# Fitting a nanobody to ArsR

Let's begin with a lysine. It sits on a helix of our target, the regulatory protein ArsR from Candidatus Moranbacteria, and our starting nanobody meets it with a phenylalanine for packing, a serine for hydrogen bonding and a glutamate for its charge.

Here is the target: MIDLCNFLKIISDKNRLKIICLLGNESLCVCKIFKSLNLSQKLTSHHLGQLKKAGILERKKRGSFAYYNLNKKILKEKSKLLNQLTR

And here is the starting nanobody: QVQLQESGGGLVQAGGSLRLSCAVSGSLSGIRAVGWYRQAPGKQREFVASIFRRGRRIYRDSVKGRFTISRDNAKNTVYLQMNSLKPEDTAVYYCNAEVRRGYSPFDIENYWGQGTQVTVSS

This is the structural model for those sequences.
Amino acid sequence: MIDLCNFLKIISDKNRLKIICLLGNESLCVCKIFKSLNLSQKLTSHHLGQLKKAGILERKKRGSFAYYNLNKKILKEKSKLLNQLTR
Amino acid sequence: QVQLQESGGGLVQAGGSLRLSCAVSGSLSGIRAVGWYRQAPGKQREFVASIFRRGRRIYRDSVKGRFTISRDNAKNTVYLQMNSLKPEDTAVYYCNAEVRRGYSPFDIENYWGQGTQVTVSS
Repeated sequence: MIDLCNFLKIISDKNRLKIICLLGNESLCVCKIFKSLNLSQKLTSHHLGQLKKAGILERKKRGSFAYYNLNKKILKEKSKLLNQLTR
Repeated sequence: QVQLQESGGGLVQAGGSLRLSCAVSGSLSGIRAVGWYRQAPGKQREFVASIFRRGRRIYRDSVKGRFTISRDNAKNTVYLQMNSLKPEDTAVYYCNAEVRRGYSPFDIENYWGQGTQVTVSS
């Protein structure tokens, strides 16, 4: 329950939720993310850091690009818990 | 190897239109996305638009509604239709291909074209 509370708190931010929706099923470089959302690079990196720290994103650097991808296992787990609340 | 050749750049007045083309050749298997970046003098190269193999399109916010990315699979060509052009769209436009080289979604190699100049006069 505390774990679900912390998850909901993290994704309740408008910009962090936009990042999750933008990523979808694709791995995206940070360059696409901040330009697509019209956010500063600094603000975008902050939100990506918060999401990564929470285990919601994975990050890997490939050459000059930093790529991010959703952790589908974590999202599936939290979605299942939410569905139990509305049973 | 993937090779990218841009065309369709030029000089246009504000409010006008241009269509950029990116012909993709070489080893085409593994291409997951083709798109466009641009670089204005004194600025870093920045994202404009991408189209993914599965058809998803992503745009930088400032070009949404004005630019349309599309693909012709028969010609292995990706297009950027640029409408309602503004002076701030002036840049060298580069085609980019992302090639997946392994099983991980992070095993991505980037290929670049030579660039095509777009100049929008007021």

Every structure and binding effect we discuss comes from computation, not measurement. Numbering runs sequentially along each chain and follows no antibody scheme.

Our lysine is the target's K32. The binder's framework rests on its helix, CDR1 and CDR2 reach the neighboring target loop around E26 to L28, and CDR3 covers the strands bearing the target's K60, R62 and Y67. Substitutions are always in the binder, and each mutant is compared with its parent, the best design so far.

## Mutant 1: F106S

The predicted binding outlook for F106S is positive. In CDR3, the phenylalanine lies against the target's E58 to K60 and Y67 to N69. Serine keeps touching K60 and hydrogen bonds to the target's S27 and N69. Elsewhere, the binder's D107 gains a salt bridge to K60 and its E98 a hydrogen bond to Y67, although its R32 now sits near the target's like-charged K32. Perhaps the smaller side chain lets the loop settle. This mutant becomes the parent.

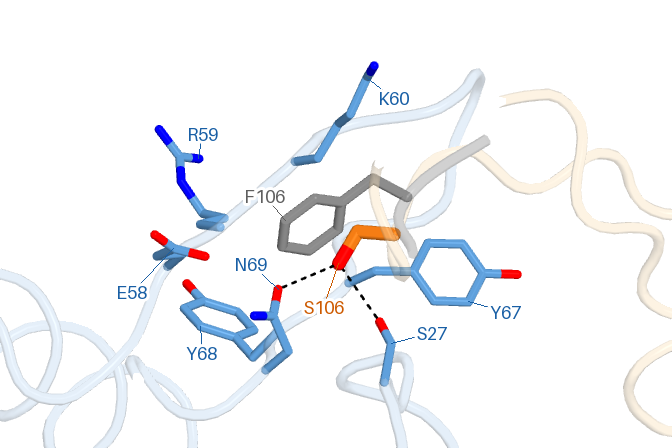
F106S, with the old side chain in gray, the new one in orange, and target residues including S27, K60 and N69 in blue. The close-ups each come from a single predicted structure, whose polar contacts are dashed; the text counts only contacts that most of the models share.

## Mutant 2: R56I and S106K

The R56I, S106K mutant shows greatly reduced predicted binding. In the parent, R56 in CDR2 hydrogen bonds to the target backbone at L22 and L23, which an isoleucine side chain cannot do. The new lysine would also bring positive charge toward the target's K60. Either could be responsible, and the mutant cannot be placed reliably. We keep the parent.

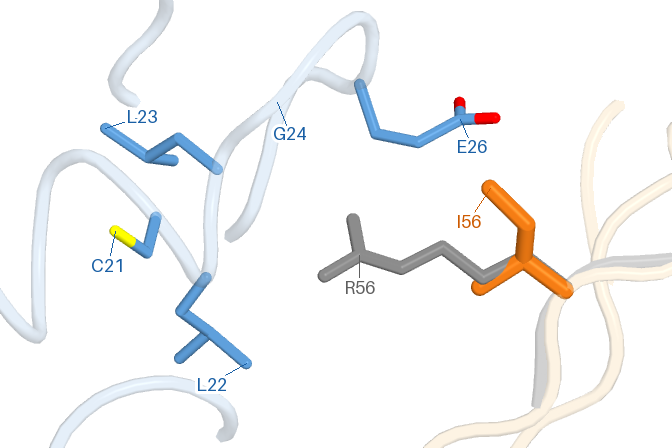
R56I, overlaid on the parent's pose, near target residues C21, L22 and L23.

## Mutant 3: R54H

Assess R54H, and the binder is predicted to perform much like its parent. The CDR2 arginine forms a salt bridge with the target's E26, whereas histidine finds no lasting partner. That bridge apparently contributes little. The parent stays.

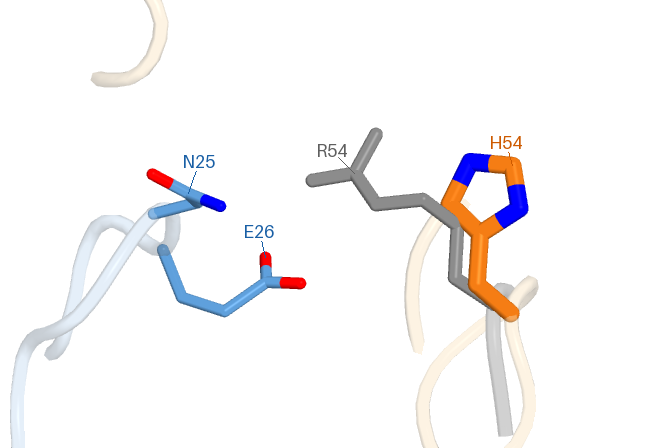
R54H beside target residues N25 and E26.

## Mutant 4: F52M and S106W

With F52M and S106W, the binder's modelled hold is far weaker. The parent's F52, in CDR2, rests on the target's E26 and L28, while its S106 bonds to the target's S27 and N69. Methionine gives up the flat ring, and tryptophan may crowd the strands, but no dependable bound arrangement emerges and we cannot separate the effects. Neither is kept.

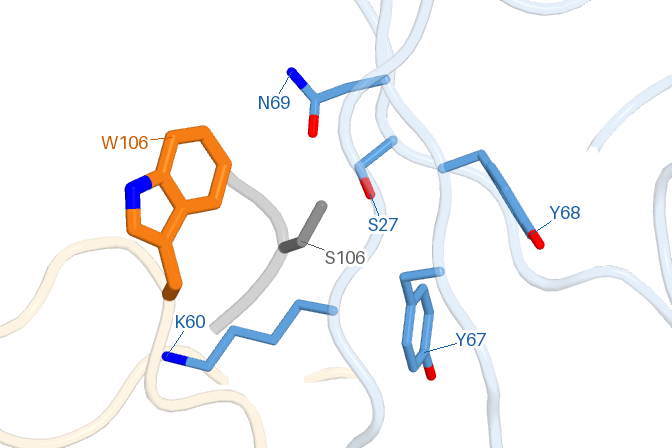
S106W, overlaid on the parent's pose, among target residues S27, K60, Y67 and N69.

## Mutant 5: P105G

Provided P105G is present, we expect the hold to loosen sharply. This CDR3 proline touches the target's N69; with glycine, the binder's placement becomes uncertain. Proline restricts a backbone and glycine frees it, so the loop may lose a useful shape. Proline stays.

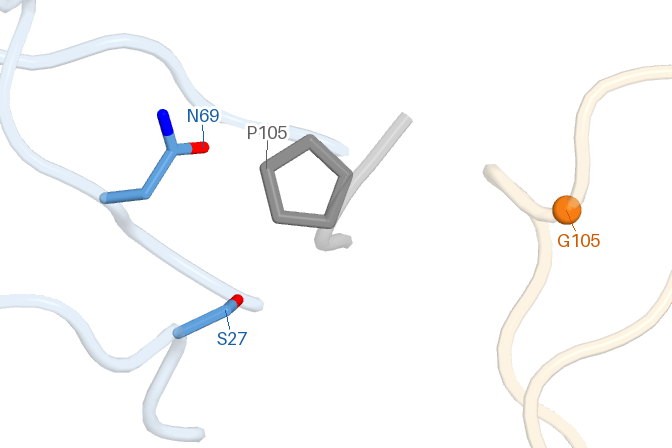
P105G, overlaid on the parent's pose, near target residues S27 and N69.

## Mutant 6: F52Y

Think of F52Y as a predicted downgrade to binding. The ring still meets the target's E26, and its new hydroxyl bonds to the target's K32, but it leaves L28. The binder's E98 also loses its bond to the target's Y67. These losses seem to outweigh both the new bond and the binder's R32 parting from K32. We stay with the parent.

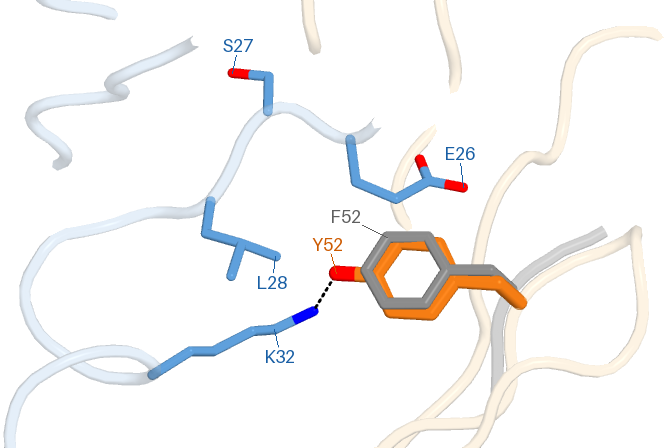
F52Y among target residues E26, L28 and K32.

## Mutant 7: P105E

For P105E, the computed binding outlook is strongly negative. Where proline leans on the target's N69, glutamate only grazes the target's S27. Since glycine and glutamate both fare badly, the likely common cause is losing proline's constrained ring. We keep P105.

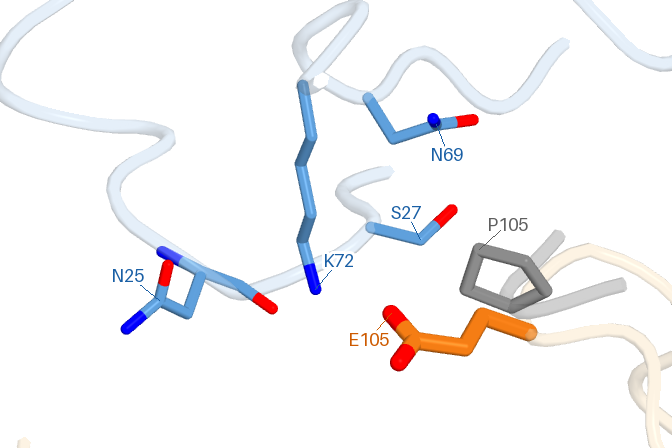
P105E near target residues N25, S27, N69 and K72.

## Mutant 8: F52R

The F52R mutant shows much poorer predicted binding. The parent's ring packs against the target's E26 and L28, while the mutant has no trustworthy placement. You might expect arginine to pair with E26, but it probably suits the leucine poorly and may repel the target's K32. The parent stands.

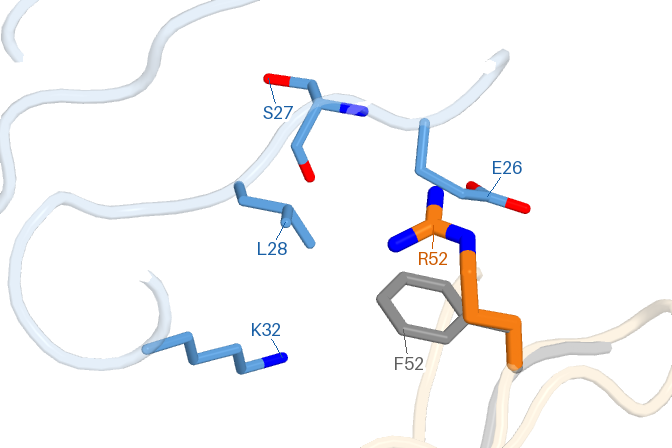
F52R, overlaid on the parent's pose, among target residues E26, L28 and K32.

## Mutant 9: S50G

Assess S50G, and the binder is predicted to fall far short of its parent. This is the CDR2 serine that hydrogen bonds to our lysine, the target's K32. Glycine removes the hydroxyl and adds backbone flexibility. Either might matter, though we have no reliable complex to inspect. Serine stays.

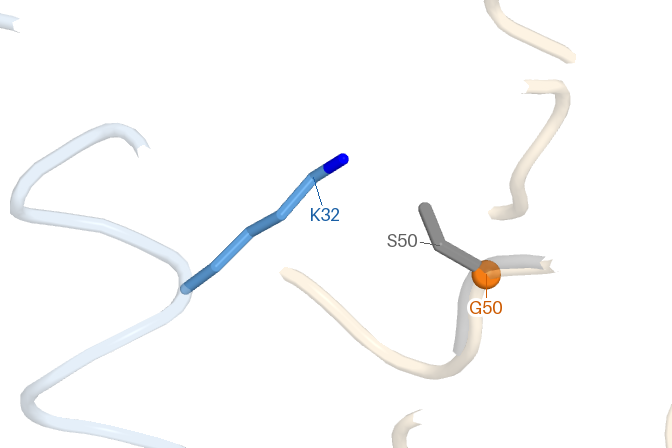
S50G, overlaid on the parent's pose, beside target residue K32.

## Mutant 10: R32G and F52Y

With R32G and F52Y together, the modelled hold is stronger. In CDR1, glycine gives up arginine's salt bridge to the target's E26 and its contacts with S27, but also removes a positive charge near the target's K32. The binder's Y52 now bonds to that lysine while retaining both E26 and L28. Its R56 adds a bond to the target's C21 backbone, and its S106 reaches the target's Y67.

Recall that F52Y alone does worse, so R32G makes the difference here, perhaps by making room for the tyrosine. We carry both forward.

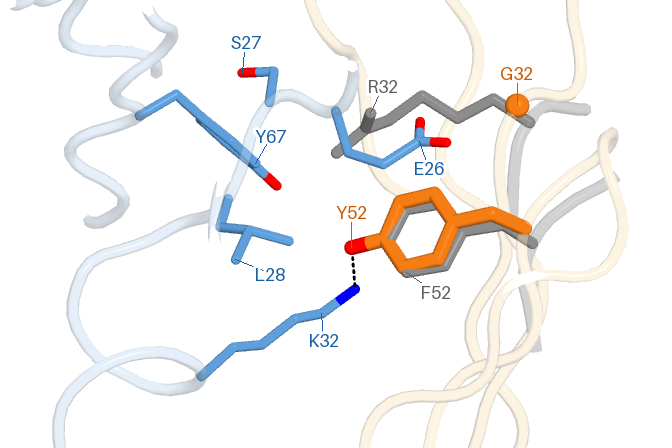
R32G and F52Y among target residues E26, S27, L28 and K32.

## Mutant 11: S104N

Provided S104N is present, the hold should stay about the same, by prediction. This CDR3 serine only brushes the target's N69, and asparagine only brushes N69 and K60. The binder's D107 loses its salt bridge to K60 at no evident net cost. We keep the parent.

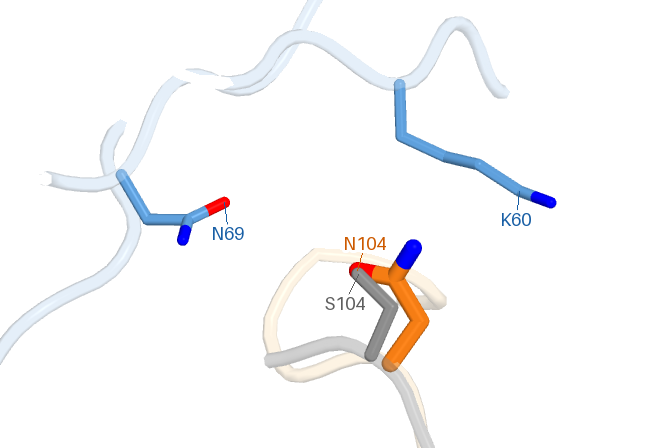
S104N beside target residues K60 and N69.

## Mutant 12: Y52S and I58K

Think of Y52S with I58K as a large predicted downgrade. In the parent, both CDR2 residues cover the target's L28, with I58 also touching the target's L22. Serine removes the ring, and lysine brings charge to these leucines. Lost hydrophobic packing is plausible, but the mutant finds no convincing position and neither substitution is isolated. Both are dropped.

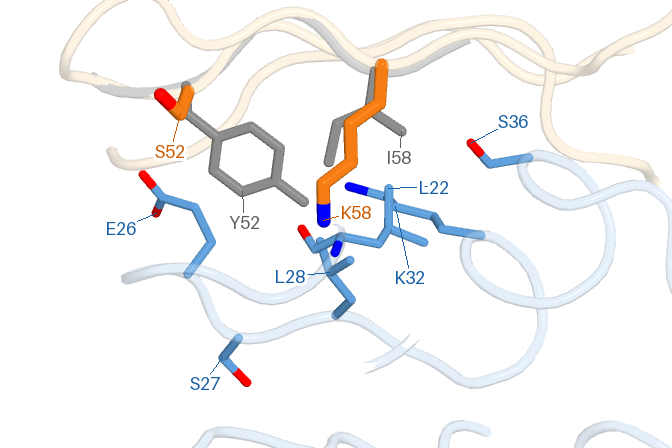
Y52S and I58K, overlaid on the parent's pose, near target residues L22, L28 and K32.

## Mutant 13: Y52F and S106L

The predicted outlook for Y52F with S106L is positive. Phenylalanine gives up the bond to the target's K32 but stays on E26 and L28. Leucine trades serine's hydrogen bonds for broad packing across the target's E58 to K60 and Y67 to N69. The binder's I58 shifts from the target's L22 to K32, and its P105 exchanges contact with N69 for a backbone bond to the target's S27.

Leucine may fit the strands more comfortably than the original phenylalanine, though we cannot credit either substitution alone. This is our new parent.

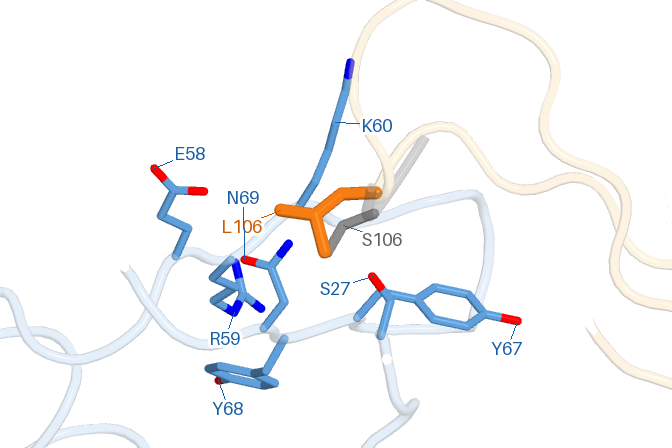
S106L among target residues E58 to K60 and Y67 to N69.

## Mutant 14: I108S

The I108S mutant shows steeply reduced computed binding. The CDR3 isoleucine lies against the target's Y67, and with serine the binding mode is unresolved. A small polar group probably cannot replace that hydrophobic contact. Isoleucine stays.

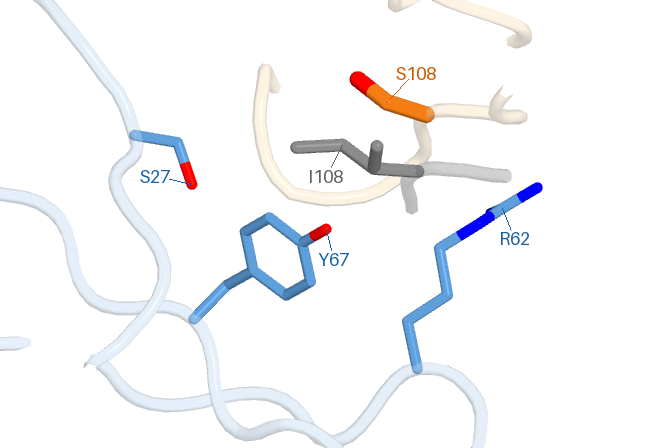
I108S near target residues S27, R62 and Y67.

## Mutant 15: R54F

Assess R54F, and the binder roughly matches its parent in predicted binding. Arginine by now only skims the target's N25, and phenylalanine makes no consistent contact. As with histidine, the position looks tolerant. The parent remains.

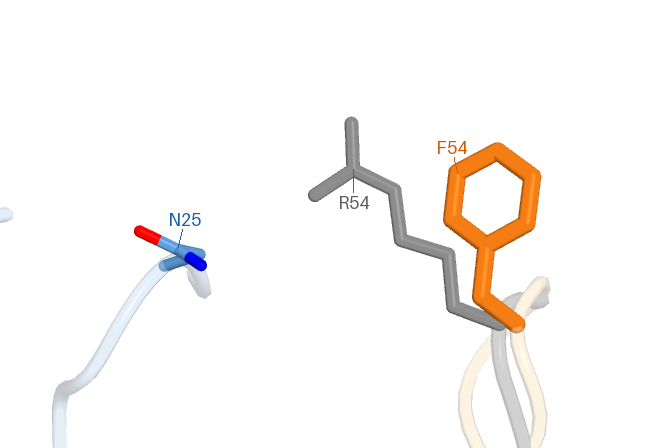
R54F beside target residue N25.

## Mutant 16: D107P and I108N

With D107P and I108N, the expected hold is far weaker. Proline removes the charge that pairs with the target's K60 and R62, and asparagine puts a polar group where isoleucine meets the target's Y67. No clear complex emerges. Given I108S, losing isoleucine might suffice, so the cost of D107P remains unknown. We keep neither.

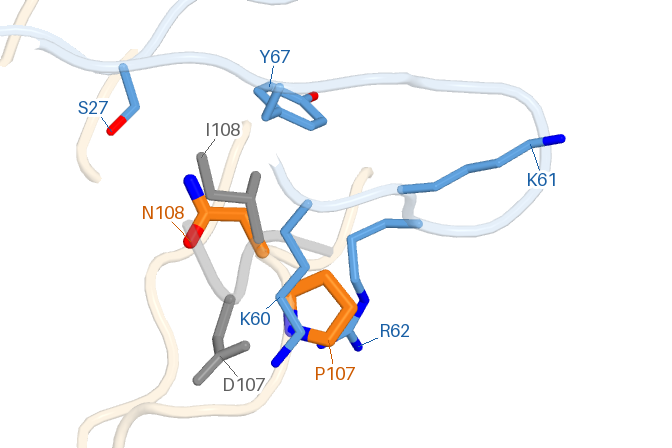
D107P and I108N, overlaid on the parent's pose, near target residues K60, R62 and Y67.

## Mutant 17: A33G

Provided A33G is present, we predict essentially the same hold. The CDR1 alanine scarcely reaches the target's K32, and glycine makes no persistent contact, so the methyl group seems dispensable. The parent stays.

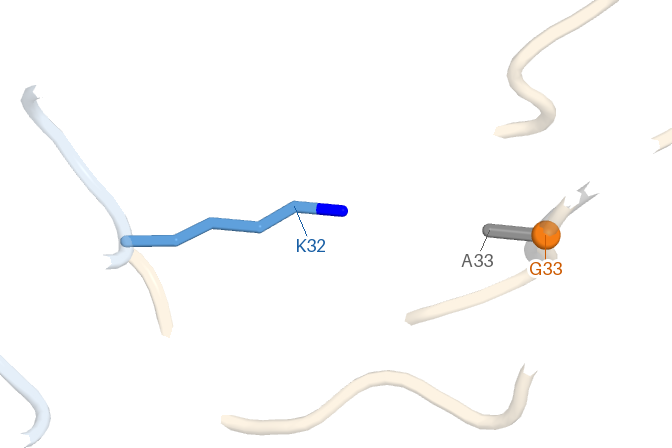
A33G beside target residue K32.

## Mutant 18: I58L and Y59A

Think of I58L with Y59A as roughly neutral for predicted binding. In CDR2, leucine keeps the target's L28 but leaves K32, and position 59's backbone bond to the target's S36 fades to a light touch. The binder's R56 loses its bond to the target's C21, while its I108 gains a backbone bond to the target's R62. Keeping L28 covered may be what counts. We retain the parent.

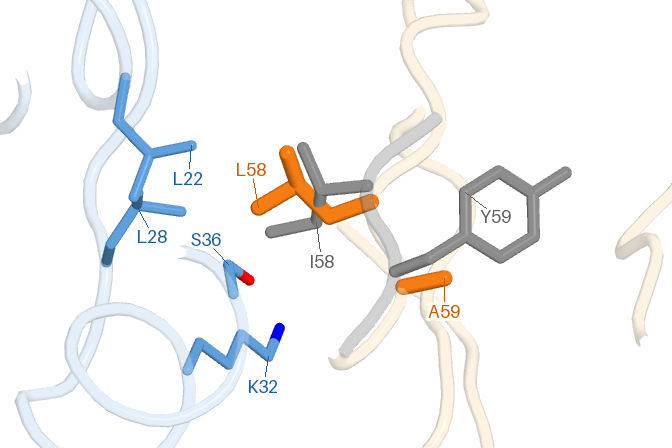
I58L and Y59A near target residues L22, L28, K32 and S36.

## What ArsR wants from a binder

The best design is mutant 13, predicted to bind far better than the start. Position 52 has returned to phenylalanine, leaving R32G and F106L as the net substitutions.

Here is its sequence: QVQLQESGGGLVQAGGSLRLSCAVSGSLSGIGAVGWYRQAPGKQREFVASIFRRGRRIYRDSVKGRFTISRDNAKNTVYLQMNSLKPEDTAVYYCNAEVRRGYSPLDIENYWGQGTQVTVSS

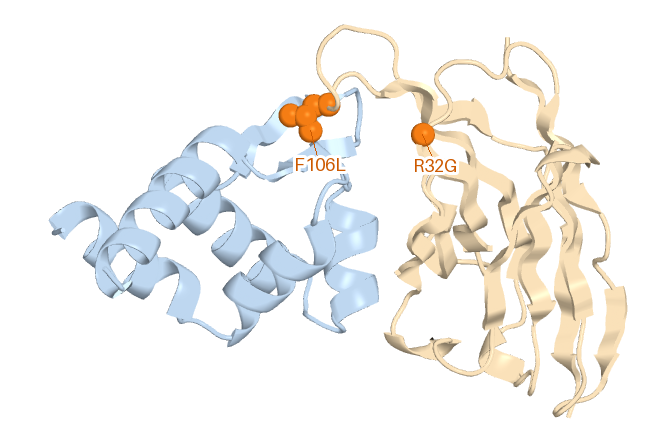
The whole complex, with the target in pale blue, the binder in pale orange, and the R32G and F106L positions as orange spheres.

Come back to our lysine. Around the target's K32, the predictions favor keeping the binder's S50 hydroxyl, with glycine in place of arginine at binder position 32. The binder's E98 supplies the countercharge, and its framework Y37, E46 and F47 line that helix, though none of these is varied here. Over the target's L28, the favored residues are an aromatic at 52, phenylalanine in the best design, and an aliphatic at 58. Nearby, the binder's R56 bonds to the target backbone.

Along the target's strands, the predictions favor a CDR3 with proline at 105, leucine at 106 and isoleucine at 108, with D107 facing the target's K60 and R62. Binder positions 33, 54 and 104 tolerate the substitutions tried. The predictions argue against replacing P105, stripping S50 of its side chain, putting positive charge at 52, or making 108 polar. And judge each substitution among its neighbors: the same tyrosine at 52 lowers predicted binding alone, yet belongs to an improved design once the binder's R32 is gone.